Interviewer: The target is a nucleotidyltransferase family protein from Desulfonatronum: MIEATTIDPATMQRYRETAKRRFDALARQRDERRTKAWEVAHAAGELLRRRFHARMVWVFGSLLQDGLFHDHSDVDVAALGLRQEDILKAVAAVTSLDSDISVDLVIFEDAPKSLRQIIQAEGRPV

The starting design is a 73-residue minibinder: SEEEEEEMMEKLESIRRLIEQVRGRTDLTPEELRAVLRSLKRRMERYKDTPRLSEAAKRLMKRITRIMREILQ

Co-folded model of the target and the binder:
């Protein structure tokens, strides 16, 4: 025996309203995370220049593009001029800037040529 | 795509190079060591949900995981 059910119009409208509220809340959460990610990126730039004497620091990757920075995206940062012996300590320091926003630190001199070109062409100094 | 695979492999290889450097260091504090390992593990783990991970990527991830385990022992 097969029982057919029909969802009434009022129930369907409540589903749509709930879906819209969830969508709007998620969008606000992503916007807030993106704002926090930029704060972390600027802090990473200052830390890398002041403590580790980087000559240049750039943000690149998804943070620079609208809609591409999601809940699990890392902040991509490249640094030029870090001393070799300081690299792991710099990784530790930028990792400790925020408990939620992760920084992926790229050593500019060690990056493949194609990535260095992208950073120079599209990266934002911080 | 082939471009996405190449980028992933380059990022995993960068993680491998950094984790190998950890084995050669005696000047990291326990806090610094934990921060480095946490960072590298997180970078690698965001690829866990990649559809159809290549065998090369899987092998590299296993190698990185093995090195991390050895460091923590």
């Amino acid at each position: 025996m097969i029982e057919a059910t029909t969802i009434d119009p009022a129930t369907m409208q409540r589903y749509r309203e709930t879906a819209k509220r969830r969508f709007d809340a998620l969008a606000r959460q992503r916007d807030e995370r993106r704002t926090k990610a930029w704060e972390v990126a600027h802090a990473a730039g200052e830390l890398l220049r002041r403590r580790f004497h980087a000559r240049m620091v750039w943000v690149f990757g998804s943070l620079l593009q609208d809609g591409l920075f999601h809940d699990h995206s890392d902040v991509d940062v490249a640094a030029l001029g870090l001393r070799q012996e300081d690299i792991l300590k710099a990784v530790a320091a930028v990792t400790s800037l925020d408990s939620d926003i992760s920084v992926d630190l790229v050593i500019f001199e060690d990056a493949p040529k194609s990535l260095r070109q992208i950073i120079q062409a599209e990266g934002r100094p911080v | 795509s082939e471009e996405e695979e190449e980028e992933m492999m380059e990022k995993l290889e960068s993680i491998r190079r950094l984790i190998e450097q950890v084995r050669g260091r005696t000047d990291l504090t326990p806090e610094e060591l934990r921060a480095v390992l946490r960072s590298l593990k997180r970078r690698m783990e965001r690829y866990k949900d990649t559809p159809r991970l290549s065998e090369a990527a899987k092998r590299l991830m296993k190698r990185i995981t093995r090195i991390m385990r050895e460091i923590l022992q």

Where do they meet?

Designer: The binder's V22, L28, A35 and V36 cover a helical target patch around L88 and A92, with R25, D27 and E32 making polar contacts alongside. Its K11, R42, R43 and R46 face an acidic area formed by the target's D74, D76 and D104. All structures and binding effects here are computed estimates, untested by experiment. Each trial is compared with the best design so far, the template.

Interviewer: Take D to H at binder position 27. I claim it binds better than the template. Agree?

Designer: Disagree; predicted binding is worse. This loop residue hydrogen-bonds to the target's K89 through its backbone, and histidine keeps that bond. Elsewhere some contacts form, while the binder's R25 and S39 lose hydrogen bonds and K11 loses a salt bridge, so the cost may be indirect.

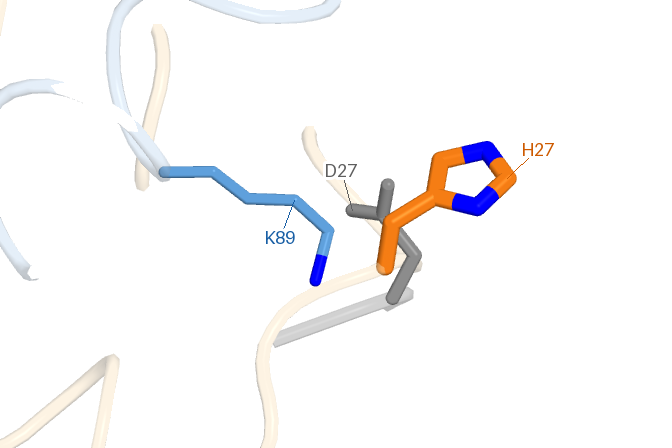
D to H at position 27 beside target K89, with the old side chain gray, the new one orange and the target blue. Dashes in these pictures mark polar contacts in a single prediction; a bond that most other predictions lack is treated as absent in the text.

Interviewer: L to I at position 18, with L to V at 28. True or false: binding stays about equal?

Designer: False; it is predicted to be far worse. I18, in the first helix, reaches the target's V91, but the shorter V28 only grazes L88, where leucine sat firmly. Poorer coverage there may matter, though the swaps aren't separated.

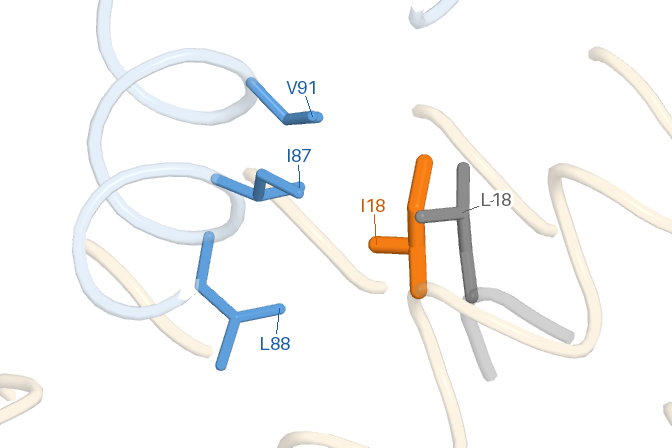
L to I at position 18, with target I87, L88 and V91.

Interviewer: Does A to L at position 35 improve affinity?

Designer: Yes, predicted affinity improves. Alanine, in the second helix, touches only the target's A92. Leucine extends across T95 and S96 too, probably burying surface that was left open. This becomes the template.

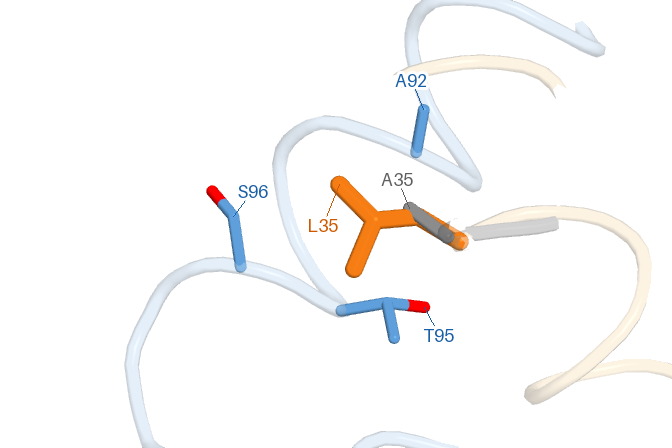
A to L at position 35, with target A92, T95 and S96.

Interviewer: Suppose I say L to F at 18, with R to N at 25, makes a better binder.

Designer: The prediction disagrees; it binds worse. F18 trades the target's L88 for I87 and I107, while N25 loses arginine's hydrogen bond to the backbone of E85. Either could be responsible.

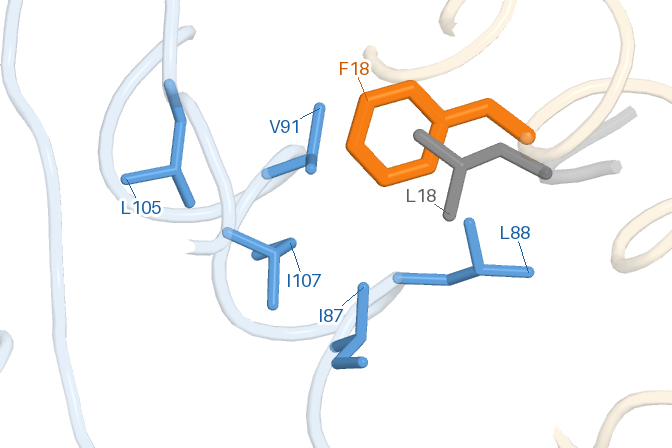
L to F at position 18, with target I87, L88, V91, L105 and I107.

Interviewer: K to E at 11 leaves binding about equal. True or false?

Designer: True, as modeled. In this template K11, on the first helix, has no lasting target contact to lose. Glutamate brings a like charge near the target's D104 without evident cost. The template stays.

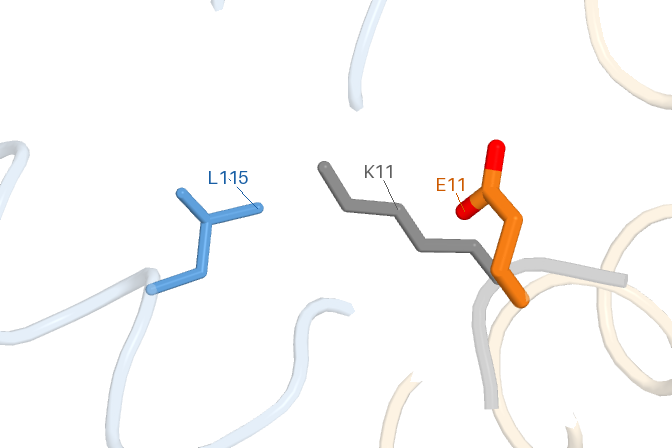
K to E at position 11, with target L115.

Interviewer: Does R to W at 25 raise affinity?

Designer: No, expected affinity is poorer. Arginine reaches from the loop to the backbone of the target's E85, whereas tryptophan finds no stable contact. This lone swap suggests the hydrogen bond is worth keeping.

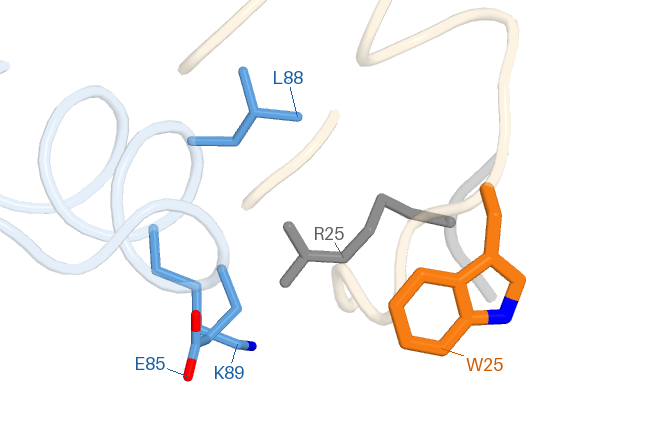
R to W at position 25, with target E85, L88 and K89.

Interviewer: R to A at 42 gives a better binder. Agree?

Designer: Disagree; it is predicted to be about equal, so we keep the template. Alanine gives up a salt bridge to the target's D74 and a hydrogen bond to S102. Perhaps water competes so well for these polar groups that pairing them gains little.

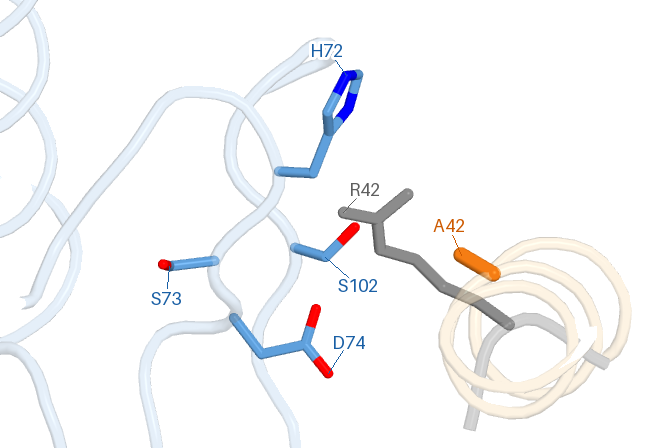
R to A at position 42, with target H72, S73, D74 and S102.

Interviewer: L to D at 28, with L to S at 35. Is it true that binding holds level?

Designer: No, computed binding is far worse. The leucines covered the target's L88 and the A92, T95 and S96 patch. Neither small polar replacement holds a contact, and the binder repositions, plausibly because hydrophobic burial held it there.

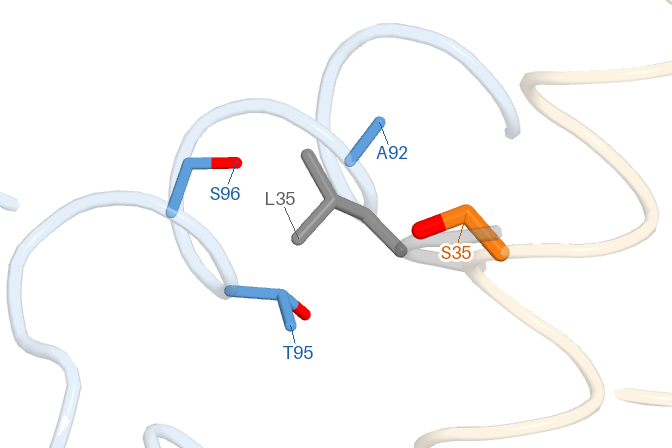
L to S at position 35, with target A92, T95 and S96.

Interviewer: Does L to R at 35 strengthen binding?

Designer: No, the model gives weaker binding. Arginine still lies against the target's A92, T95 and S96, although the binder's S39 slips off T95. Reaching the patch seems insufficient; a charged group is probably costlier to bury there.

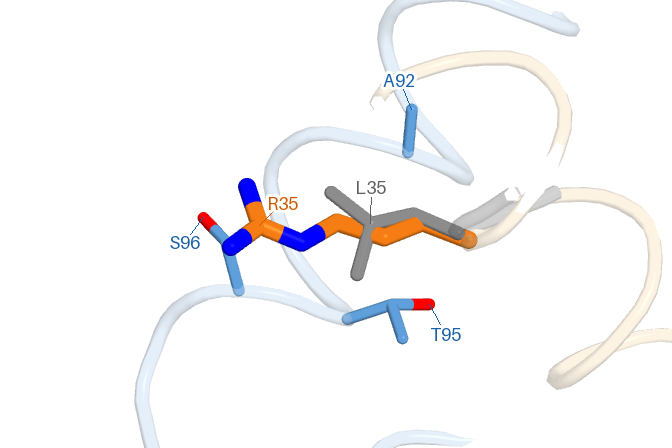
L to R at position 35, with target A92, T95 and S96.

Interviewer: My claim is that L to R at 28, with R to E at 38, beats the template.

Designer: Disagree; it is predicted to bind far worse. R28 still touches the target's L88, but E38 loses arginine's hydrogen bond to the backbone of T95. The binder settles differently, and its R25 and D27 lose their hydrogen bonds. Neither swap can be singled out.

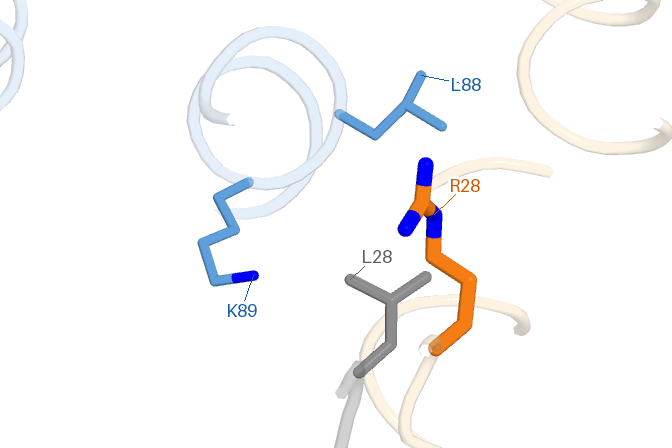
L to R at position 28, with target L88 and K89.

Interviewer: L to Y at 35, with R to K at 42. About equal, true or false?

Designer: False; modeled binding is far worse. Y35 touches the same target residues as leucine, but the binder's V36 loses V91. K42 keeps S102 and drops the D74 salt bridge. Since alanine was tolerated at 42, I suspect tyrosine's bulk, though that isn't isolated.

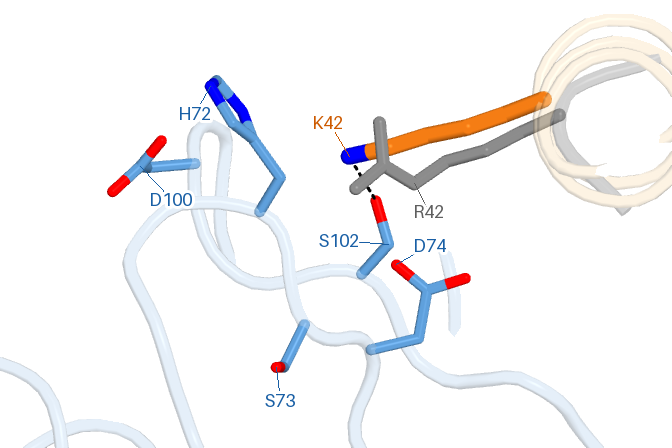
R to K at position 42, with target H72, S73, D74, D100 and S102.

Interviewer: Does R to M at both 43 and 46 improve affinity?

Designer: No, predicted affinity is far poorer. R43 loses its salt bridge to the target's D104 and its hydrogen bond to the backbone of L105; R46 was only brushing D74. The methionines instead meet V106, I107, D110, P112 and L115, as the binder moves and its L28 leaves L88. The new contacts apparently don't repay that displacement.

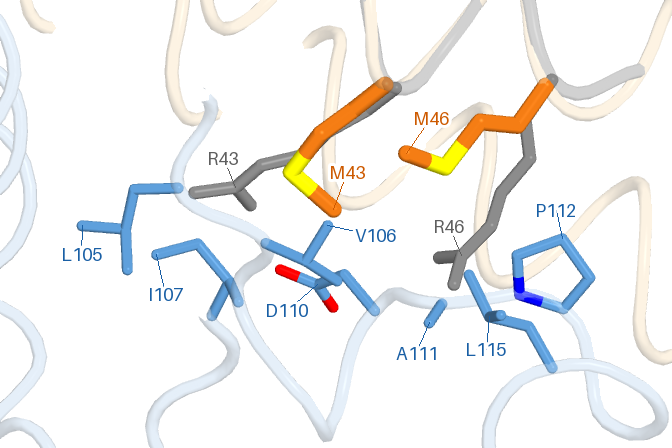
R to M at positions 43 and 46, the old binder laid onto the new pose, with target L105, V106, I107, D110, A111, P112 and L115.

Interviewer: S to V at 14, with R to Q at 43, binds better. Agree?

Designer: Agree, it is predicted to bind better. V14 lightly touches the target's D110, where serine had no firm contact. Q43 rests against D104 without arginine's salt bridge or hydrogen bond. Meanwhile the binder's R17 pairs with D110, and L28 and E32 nestle against K89. The gain may come from this overall fit, and neither swap earns sole credit. Both enter the template.

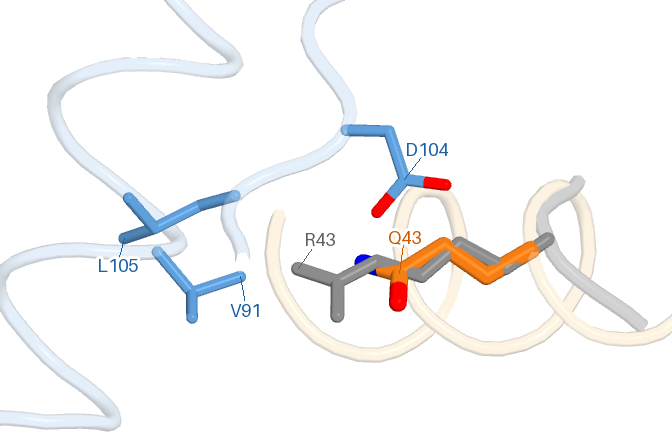
R to Q at position 43, with target V91, D104 and L105.

Interviewer: R to K at 25, with E to A at 32, binds about equally. True?

Designer: False; expected binding is worse. K25 misses the backbone of the target's E85, and A32 gives up glutamate's salt bridge to K89. The binder's D27 pairs with K89 instead but loses its backbone bond. Both swaps remove polar contacts, so either may contribute.

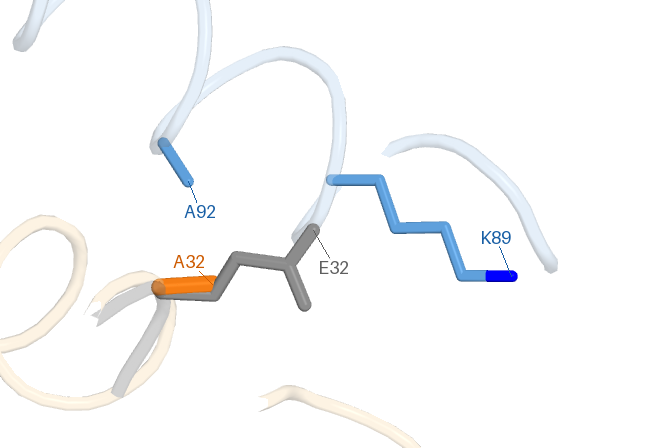
E to A at position 32, with target K89 and A92.

Interviewer: Does V to T at 36 give better affinity?

Designer: No, computed affinity is about equal. Threonine, similar in shape, stays against the target's L88 and V91, loses A92, and hydrogen-bonds to the backbone of L88. That may offset its added polarity. Valine stays.

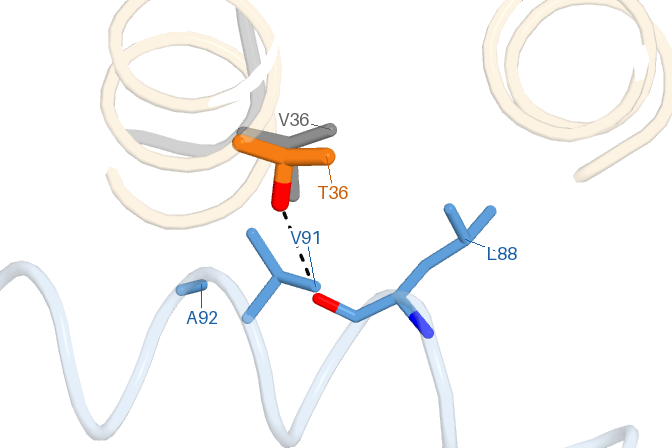
V to T at position 36, with target L88, V91 and A92.

Interviewer: K to T at 11, with R to H at 46, improves on the template. Agree?

Designer: Disagree; predicted binding is about the same. In this template K11 pairs with the target's D104, and R46 with D74, D76 and D104. Those bridges vanish, but the binder's R42 picks up D104, perhaps compensating. Neither swap is kept.

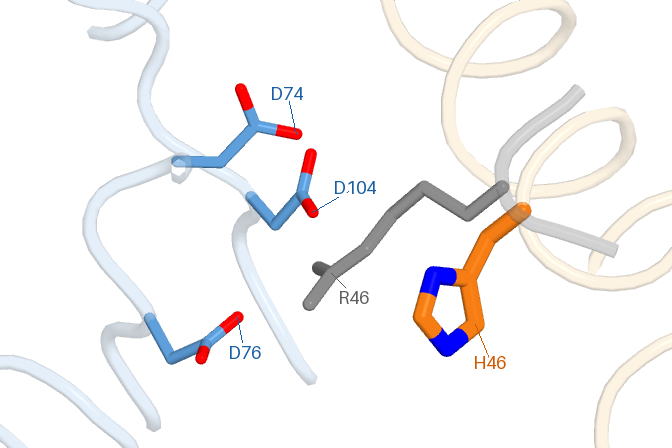
R to H at position 46, with target D74, D76 and D104.

Interviewer: Which design is best overall?

Designer: The one carrying L35, V14 and Q43, predicted to bind better than the start: SEEEEEEMMEKLEVIRRLIEQVRGRTDLTPEELRLVLRSLKRQMERYKDTPRLSEAAKRLMKRITRIMREILQ

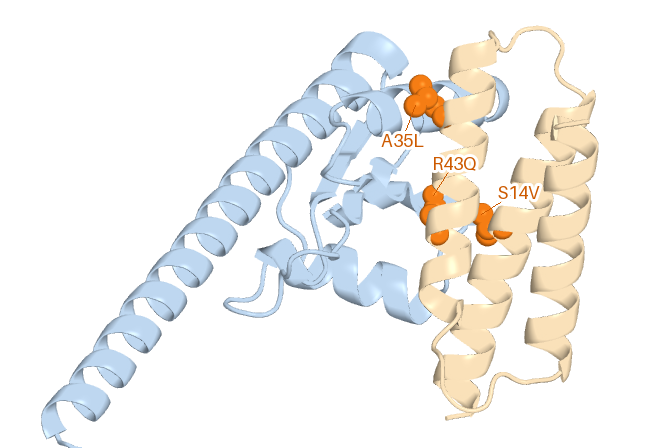
The final complex, target pale blue and binder pale orange, with side chains that differ from the start as orange spheres.

Interviewer: What does this target want from a binder?

Designer: The predictions favor hydrophobic coverage of its helix from L88 to S96. On the binder, that means leucine at 35, valine or threonine at 36, and probably leucine at 18 and 28, though those were only changed in pairs. Keep R25 reaching the target's E85 backbone, and D27 and E32 beside K89. Favor V14 and Q43 together. Toward the acidic area, positions 11, 42 and 46 tolerate losing positive charge. Avoid arginine at 35 and methionines at both 43 and 46, and be wary of charge at 28 or of serine or tyrosine at 35.